Scientist: The target is the tail terminator protein: MTAHTETPDDVEEALVAYLGGLRDTAISRRPGDPLPFTLVRHIGGDENADLGFADPLVSIRTLCDKALGEEAARDAAAETHSWMLHLAHHQDDIDISGGRIVNFDYVTVVESPRWTQFDDDQVLCKIARYGIGLSYTRK

The starting binder is: MTLVERLAKAYVERVWREAGGPENIDPNQAVMEMRSKVRQELGGDVDLAVAVVQEAKRRINEYPDRAAQ

Backbone model:
């Protein structure tokens, strides 16, 4: 239990805080959580010990009620992607817990939104993947 | 100018020069390239490297506003 603590814990928290302005967002969804919903997961990235830096790879899934149709899900996912592109171009400060501020060094699109399966067959899901640069100031 | 500011300016100018000018590379890509150089060349001094990246990032992101004057 070692090197993964060198990735700032902040990437998921920052994206949850940022995308929470758009809709309910979290790293996990419980039964009964409303739709539409956004799931954020840190799924990999360079975690080597160039201390002070991290380059996480994240997936972002936009979840919509199937009953509302594919166009609604497509539009919701496009809006999620639009918010990520905004972050890439404007690099806003993101307030997170403990009075801390995250400002990403970069955001790149690794995979644009595409359809994927979700565990609940009444939920439509589109997934996108982004590479994110983080740096942190010690103390 | 502080050491951090001198180094940040130098890294940004190098990235812009390699691109053929600041208008030939978007800020997101410029930060990626600058950050990679700083980590490679200054990575032995983590506090300095991070400070330089953060200052250089500010300089890159300010450029479009300054150039619009």
């Amino acid at each position: 239990m070692t090197a993964h603590t060198e990735t700032p814990d902040d990437v998921e928290e920052a994206l949850v805080a940022y995308l929470g302005g758009l809709r309910d967002t979290a790293i996990s969804r419980r039964p009964g959580d409303p739709l539409p919903f956004t799931l954020v997961r840190h799924i990999g990235g360079d975690e080597n010990a160039d201390l002070g830096f991290a380059d996480p790879l994240v997936s972002i899934r936009t979840l919509c009620d199937k009953a509302l149709g594919e166009e609604a899900a497509r539009d919701a996912a496009a809006e999620t992607h639009s918010w990520m592109l905004h972050l890439a171009h404007h690099q806003d400060d993101i307030d997170i817990s403990g009075g801390r501020i995250v400002n990403f060094d970069y955001v790149t699109v690794v995979e644009s939104p595409r359809w994927t399966q979700f565990d609940d067959d009444q939920v439509l899901c589109k997934i996108a993947r982004y590479g994110i640069g983080l740096s942190y100031t010690r103390k | 100018m502080t050491l951090v500011e001198r180094l940040a300016k130098a890294y940004v100018e190098r990235v812009w020069r390699e691109a053929g000018g600041p208008e030939n590379i978007d800020p997101n890509q410029a930060v990626m390239e600058m950050r990679s150089k700083v980590r490679q060349e200054l990575g032995g001094d983590v506090d300095l490297a991070v400070a330089v990246v953060q200052e250089a990032k500010r300089r890159i992101n300010e450029y479009p506003d300054r150039a619009a004057q």

All structures and changes in binding here are computed, not measured.

The first mutant puts valine in place of the binder's Asn28, lysine in place of Arg39 and histidine in place of Gln54. Asn28 rests on the target's Tyr106 and hydrogen-bonds to its Val107 backbone, Arg39 meets its Phe53 and Asp55, and Gln54 grazes its Ser135. Is this mutant predicted to bind better?

Colleague: No, it is predicted to bind worse. Val28 loses the backbone bond and Lys39 the salt bridge to target Asp55, although His54 bonds to target Ser135. The lost polar contacts may outweigh the new one.

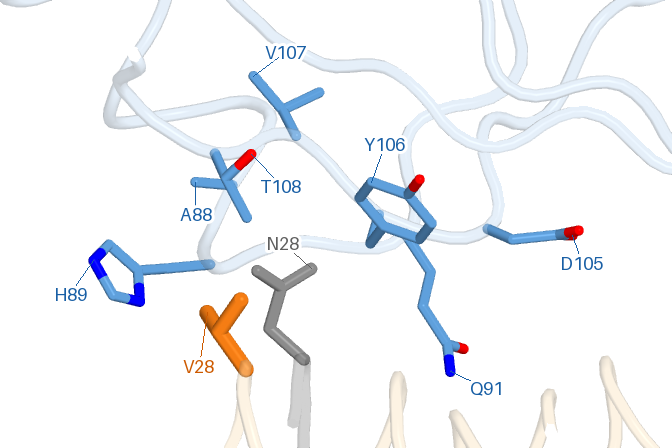
Valine in place of Asn28 near target Tyr106 and Val107, with the old side chain gray, the new one orange and target residues blue. Dashes in these pictures mark polar contacts in a single prediction; a bond that most other predictions lack is treated as absent in the text.

Scientist: Next come serine in place of Met32, tyrosine in place of Arg35 and asparagine in place of Gln54. Met32 lies against the target's Tyr106 and Thr108, while Arg35 pairs with its Asp55 and Asp105 and bonds to its Ala54 and Leu134 backbones. What happens to the computed affinity?

Colleague: Predicted affinity falls sharply, and no reliable bound arrangement emerges. Tyrosine cannot reproduce arginine's charge or spread of hydrogen bonds, a likely cause, though the smaller side chain at 32 may contribute.

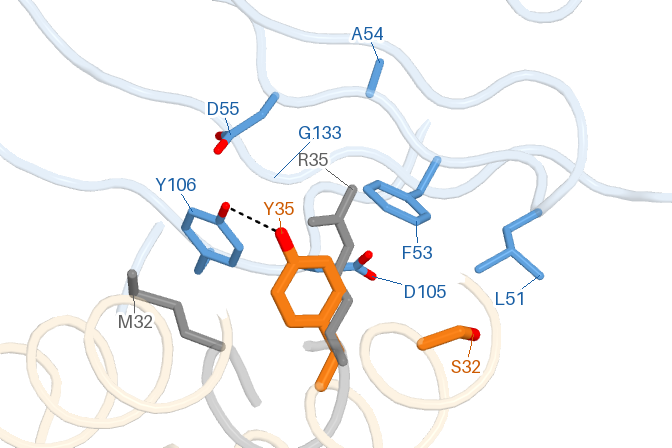
Tyrosine in place of Arg35 and serine in place of Met32, near target Asp55, Asp105 and Tyr106.

Scientist: Take glutamate in place of Ala49, isoleucine in place of Val50 and methionine in place of Lys57. Ala49 and Val50 touch the target's Phe53, and Lys57 bonds to its Asn103 and Asp105. Is the target expected to be bound less tightly?

Colleague: Yes, far less tightly in the prediction, with the binder's placement uncertain. A charge beside an aromatic ring could be costly, as could removing lysine's salt bridge.

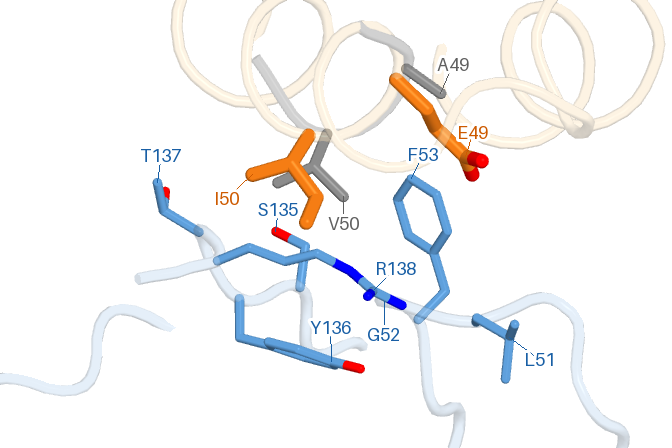
Isoleucine in place of Val50 and glutamate in place of Ala49, overlaid on the baseline pose near target Gly52 and Phe53.

Scientist: Should I expect a boost from phenylalanine in place of Met32, alanine in place of Val46 and leucine in place of Val50? Met32 covers the target's Tyr106 and Thr108, Val46 its Leu51, and Val50 its Gly52 and Phe53.

Colleague: No, expect a decline. Phe32 keeps target Tyr106 but loses Thr108. Ala46 still touches target Leu51, and Leu50 reaches the target's Leu51, Phe53 and Arg138, yet binder Ala49 leaves Phe53. The altered sizes may disturb a close fit.

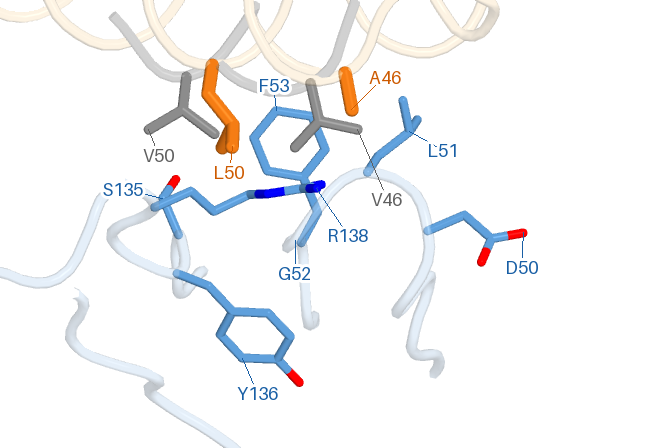
Leucine in place of Val50 and alanine in place of Val46, near target Leu51, Phe53 and Arg138.

Scientist: Does predicted binding improve with aspartate in place of Asn28, isoleucine in place of Met32 and methionine in place of Val53? Asn28 and Met32 contact target Tyr106, and Val53 sits on target Phe53.

Colleague: No, modelled binding is much worse, with no dependable structure to inspect. Aspartate brings negative charge toward target Asp105, and methionine might crowd Phe53, but both are conjectures.

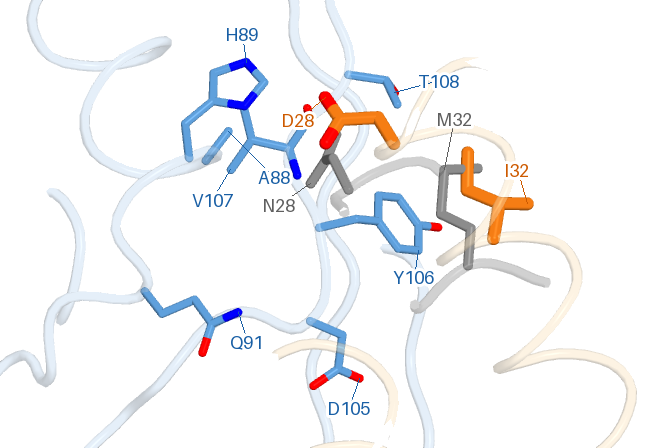
Aspartate in place of Asn28 and isoleucine in place of Met32, near target Asp105, Tyr106 and Thr108.

Scientist: What do valine in place of Asn28 and histidine in place of Gln54 do to predicted affinity when Arg39 stays? The old residues bond to target Val107 and skim target Ser135, respectively.

Colleague: They lower the computed affinity. Both new side chains make only glancing contacts, and binder Val50 leaves the target's Gly52 and Phe53, as in the first mutant. That shift therefore does not need Lys39, and may follow from losing asparagine's backbone bond.

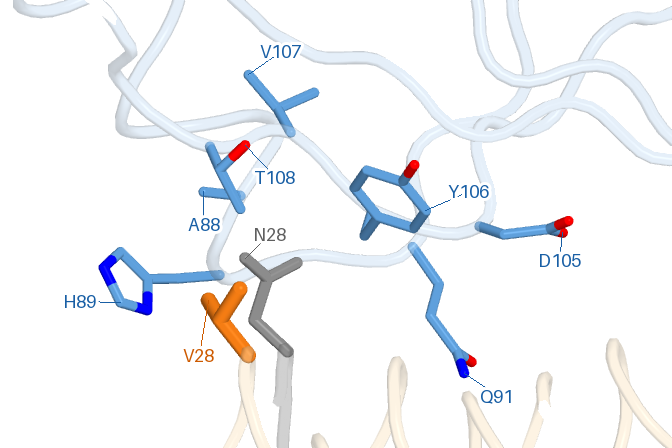
Valine in place of Asn28, near target Ala88, His89 and Val107.

Scientist: Consider leucine in place of Asn28, isoleucine in place of Val46 and threonine in place of Val50. Asn28 holds the target's Val107 backbone, and the valines line its loop from Leu51 to Phe53. Is the target expected to be held less tightly?

Colleague: Yes, the predicted loss is large, and the new contacts are unresolved. Leucine's side chain cannot hydrogen-bond, while threonine adds a hydroxyl to a greasy patch, and either could hurt.

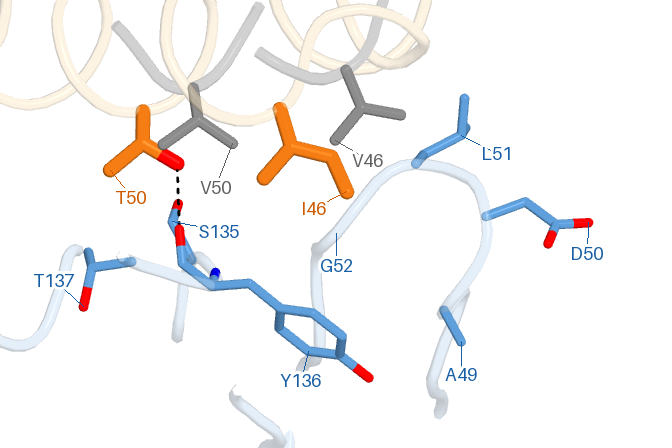
Threonine in place of Val50 and isoleucine in place of Val46, near target Leu51 and Gly52.

Scientist: Should I expect a gain from asparagine in place of Val50, isoleucine in place of Val53 and leucine in place of Gln54? Both valines touch target Phe53, while Gln54 just reaches target Ser135.

Colleague: No, expect a steep decline. The binder finds no convincing position. Polar asparagine probably suits the aromatic patch poorly, although its effect cannot be separated from the others.

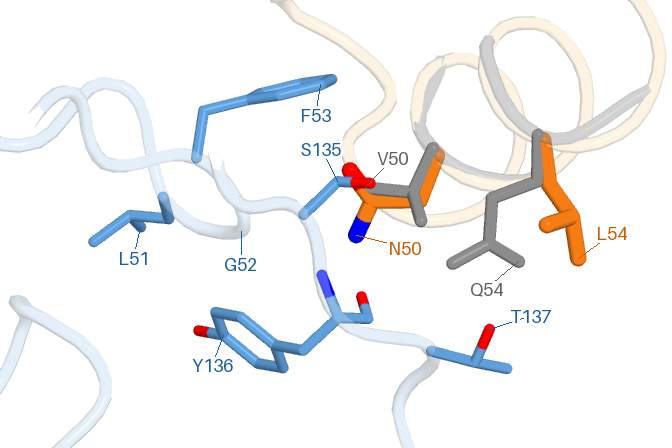
Asparagine in place of Val50 and leucine in place of Gln54, overlaid on the baseline pose near target Phe53 and Ser135.

Scientist: Is it expected to bind better with just valine in place of Asn28 and lysine in place of Arg39? Those are the residues bonded to the target's Val107 and Asp55.

Colleague: No, predicted binding is worse, and the pose is uncertain. Val28 is common to this mutant and the two related ones, suggesting that it is a liability in the starting design.

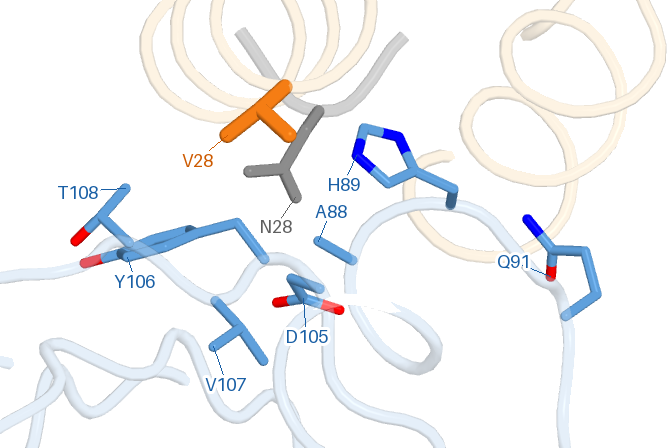
Valine in place of Asn28, beside target Tyr106, Val107 and Thr108.

Scientist: Now take leucine in place of Arg35, phenylalanine in place of Asp47 and methionine in place of Val50. Arg35 bridges the target's Asp55 and Asp105, Val50 meets its Phe53, and Asp47 has no lasting contact. How does the modelled affinity respond?

Colleague: It drops heavily in the prediction, leaving no trustworthy complex. Leucine offers nothing to the target's aspartates, which plausibly explains much of the loss. The starting design remains the baseline.

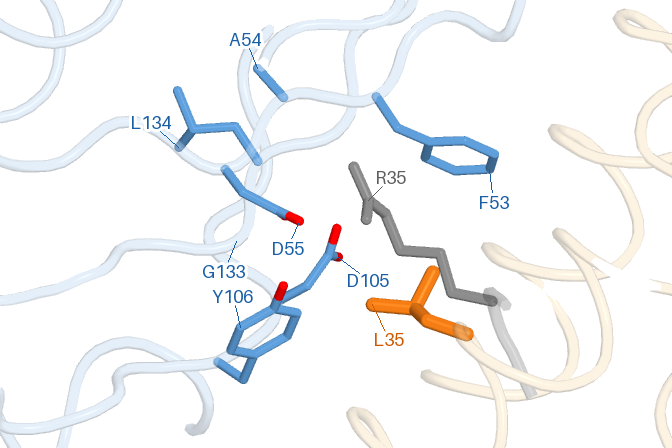
Leucine in place of Arg35, near target Phe53, Asp55 and Asp105.

Scientist: Is the target expected to be bound less tightly with glutamate in place of Pro27 and histidine in place of Gln54? Pro27 has no regular partner, and Gln54 only brushes target Ser135.

Colleague: No, it is predicted to be bound more tightly, and this becomes the baseline. Glu27 meets target His89, and His54 rests on target Asn103. Binder Lys57 gives up its salt bridge but gains bonds to the target's His90 and Phe104 backbones. Reaching His89 may help, though neither replacement is tested alone.

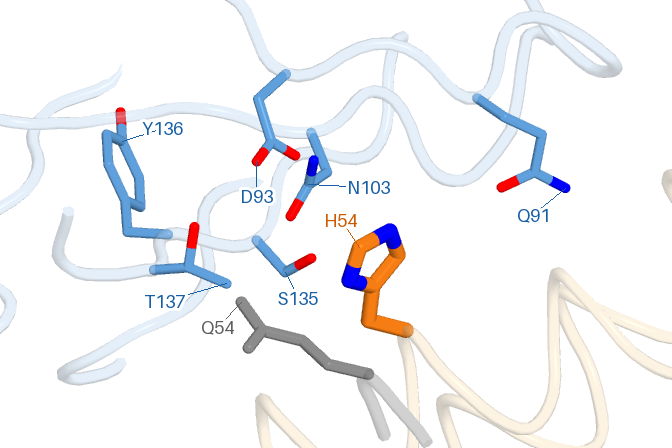
Histidine in place of Gln54, near target Asn103 and Ser135.

Scientist: On that baseline, should I expect a boost from valine in place of Asn28, lysine in place of Arg39 and glutamate in place of Gln40? Asn28 still bonds to target Val107, Arg39 now pairs with the target's Asp50 and Asp55, and Gln40 has no stable contact.

Colleague: No, expect a large decline, with no clear docking arrangement. Lysine may span that acidic loop less well than arginine, and a neighbouring glutamate could add repulsion.

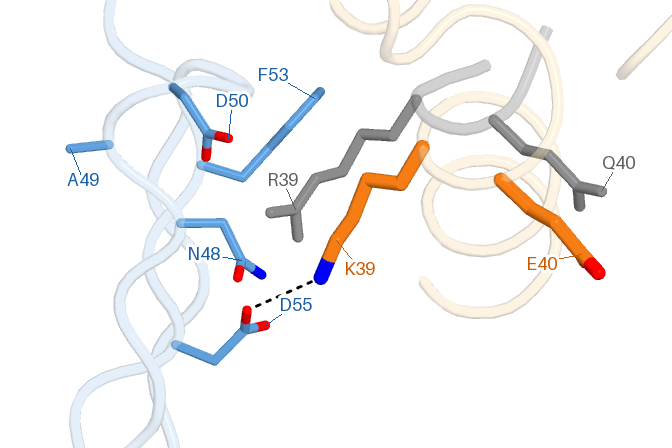
Lysine in place of Arg39 and glutamate in place of Gln40, near target Asp50 and Asp55.

Scientist: Does lysine in place of Arg39, with glutamine in place of Asn61, improve predicted binding? Arg39 holds those aspartates and the target's Asn48 backbone, while Asn61 bonds to target His89.

Colleague: No, computed binding is far worse. Lys39 keeps the target's Phe53 and Asp55 but loses its Asn48 and Asp50. Gln61 bonds to the target's Ala88 backbone and Gln91, which apparently fails to compensate here.

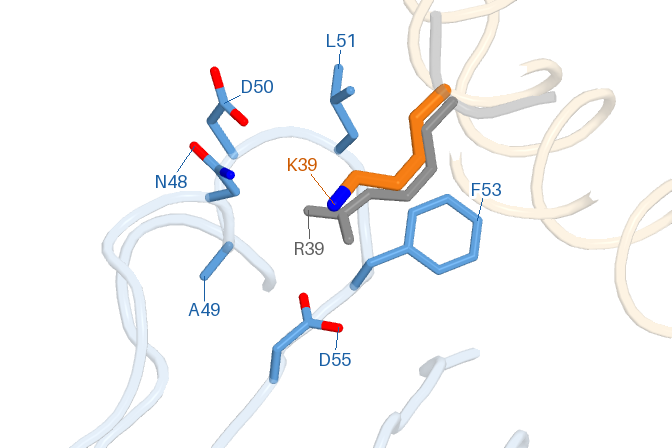
Lysine in place of Arg39, near target Asn48, Asp50 and Asp55.

Scientist: What happens to the modelled affinity if valine in place of Asn28 joins lysine in place of Arg39 and glutamine in place of Asn61? In the baseline, Asn28 touches the target's Ala88 and Tyr106 and bonds to its Val107 backbone.

Colleague: Predicted affinity rises, and all three replacements enter the baseline. Lys39 and Gln61 make the same contacts as in the previous mutant, while Val28 merely skims the target from Tyr106 to Thr108. Valine is the only difference between these two mutants, so it helps in this setting despite its earlier showing. The contacts do not explain why.

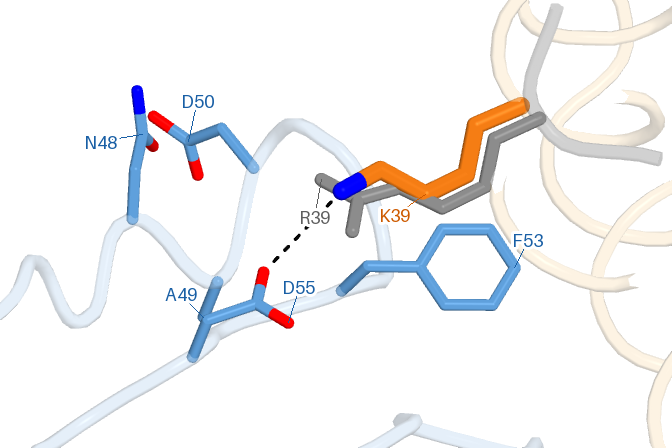
Lysine in place of Arg39, beside target Asp50, Phe53 and Asp55.

Scientist: Will the predicted hold loosen with arginine in place of Lys39, glutamate in place of Asp47 and asparagine in place of Gln61? Lys39 pairs with the target's Asp55, Asp47 now pairs with its Arg138, and Gln61 bonds to its Ala88 and Gln91.

Colleague: Yes, the modelled hold is much weaker. Arg39 keeps the salt bridge, but Glu47 hardly reaches target Arg138, and Asn61 bonds to the target's His89 backbone instead. Binder Val46 and Val50 also lose their contacts with the target's Leu51 to Phe53 loop. Charges are unchanged, so side-chain length and shape probably matter.

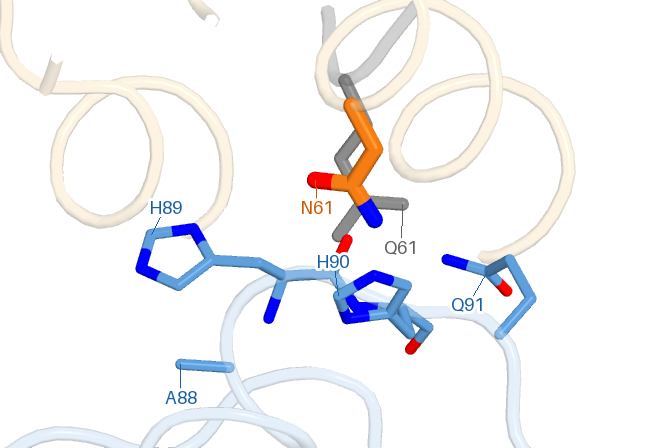
Asparagine in place of Gln61, near target Ala88, His89 and Gln91.

Scientist: Should I expect a boost from isoleucine in place of Met32, tyrosine in place of His54 and methionine in place of Gln61? Met32 spans the target's Tyr106 and Thr108, His54 meets its Asn103 and bonds to its Ser135, and Gln61 bonds to its Ala88 and Gln91.

Colleague: No, expect weaker binding. Ile32 loses target Thr108, Tyr54 only grazes target Asn103, and Met61 touches the target's His89 and Gln91 without hydrogen bonds. Packing alone seems a poor substitute along this polar edge.

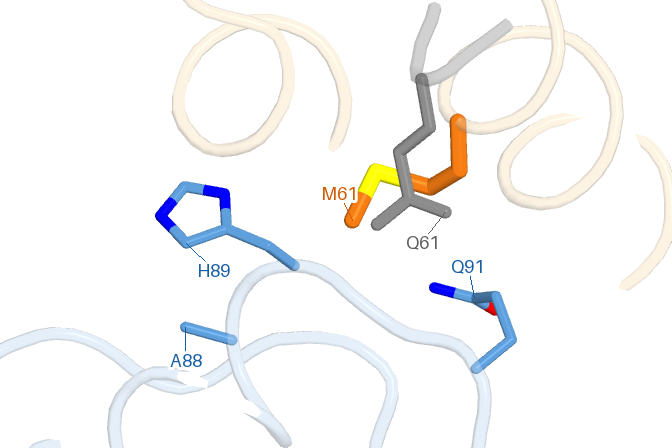
Methionine in place of Gln61, near target Ala88, His89 and Gln91.

Scientist: Is it expected to bind better with alanine in place of Val31, arginine in place of Lys39 and asparagine in place of Val53? Val31 lightly touches the target's Asp105 and Tyr106, and the other two lie against its Phe53.

Colleague: No, it is predicted to bind far worse, and its position cannot be trusted. An amide at 53 may spoil the nonpolar cover over that ring, though the other replacements could share the blame.

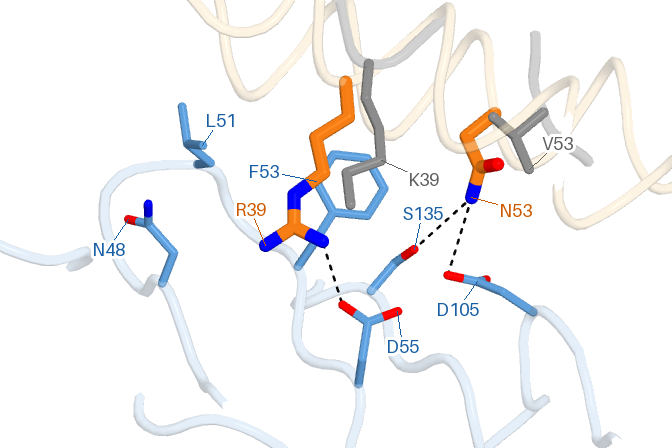
Arginine in place of Lys39 and asparagine in place of Val53, near target Phe53 and Asp55.

Scientist: What do tyrosine in place of Glu27, serine in place of Arg35 and leucine in place of Ala49 do to the computed affinity? Glu27 bonds to the target's His89, Arg35 links its Asp55 and Asp105, and Ala49 touches its Phe53.

Colleague: They greatly lower the predicted affinity, with no settled pose. Serine is uncharged and probably too short to rebuild arginine's network, and leucine may overfill alanine's space.

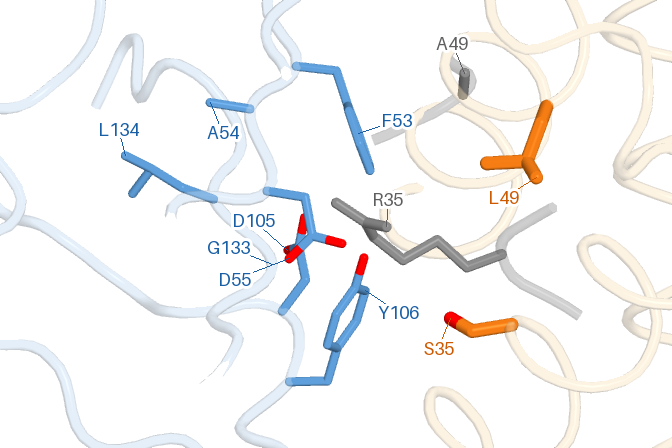
Serine in place of Arg35 and leucine in place of Ala49, near target Phe53, Asp55 and Asp105.

Scientist: Is the target expected to be bound less tightly with glutamate in place of Lys9, phenylalanine in place of Trp16 and glutamate in place of Arg17? All sit in the binder's first helix, without persistent target contacts.

Colleague: No, more tightly according to the prediction, so this becomes the baseline. The new residues make no lasting target contact either, so the contacts offer no explanation. An effect on the binder's fold or overall charge is possible.

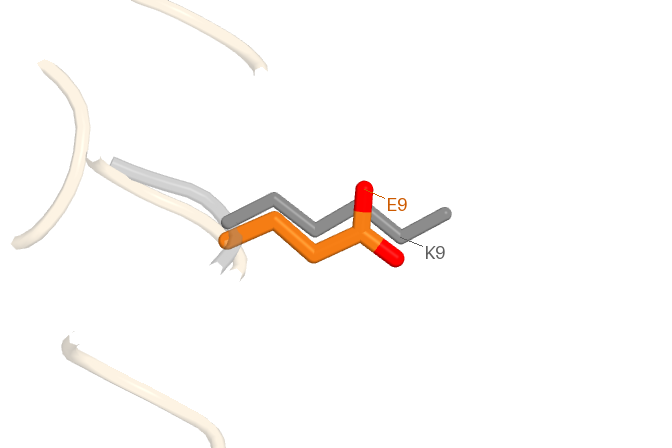
Glutamate in place of Lys9, with no target residue close enough to be drawn.

Scientist: Which design is best overall?

Colleague: That last one, which is predicted to bind far better than the start and has a confidently modelled interface. It carries Glu9, Phe16, Glu17, Glu27, Val28, Lys39, His54 and Gln61.

Its sequence is: MTLVERLAEAYVERVFEEAGGPENIDEVQAVMEMRSKVKQELGGDVDLAVAVVHEAKRRIQEYPDRAAQ

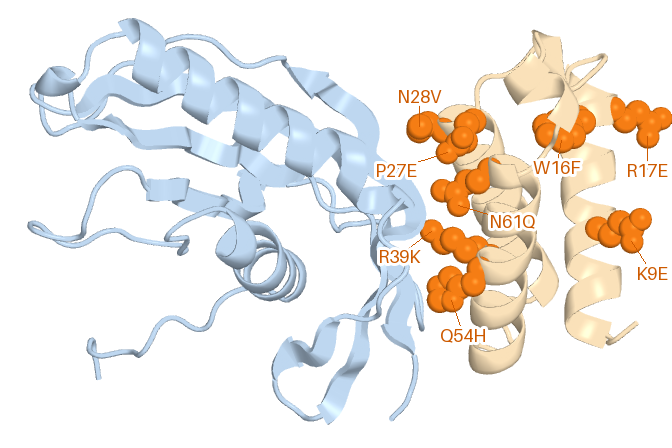
The whole final complex, with the target pale blue, the binder pale orange and side chains that differ from the start as orange spheres.

Scientist: So what does this target want from a binder?

Colleague: The predictions favor arginine at binder position 35, pairing with the target's Asp55 and Asp105 and bonding to its backbone, with another positive side chain at 39 beside Asp55. They favor compact nonpolar residues at 46, 49, 50 and 53 over the target's Leu51 and Phe53, and methionine at 32 across its Tyr106 and Thr108.

At the polar edge they favor hydrogen bonding: Glu27 to target His89, His54 to target Ser135, Lys57 to the target's backbone, and Gln61 to its Ala88 and Gln91. Val28, Lys39 and Gln61 are best treated as a set, since mutants carrying only part of it all fare worse than their baselines.

The predictions argue against replacing Arg35, putting polar or bulkier side chains into the nonpolar patch over target Phe53, and trading the edge's hydrogen bonds for packing alone. Each of those warnings comes from replacements made together, so the cost of any single one remains an inference.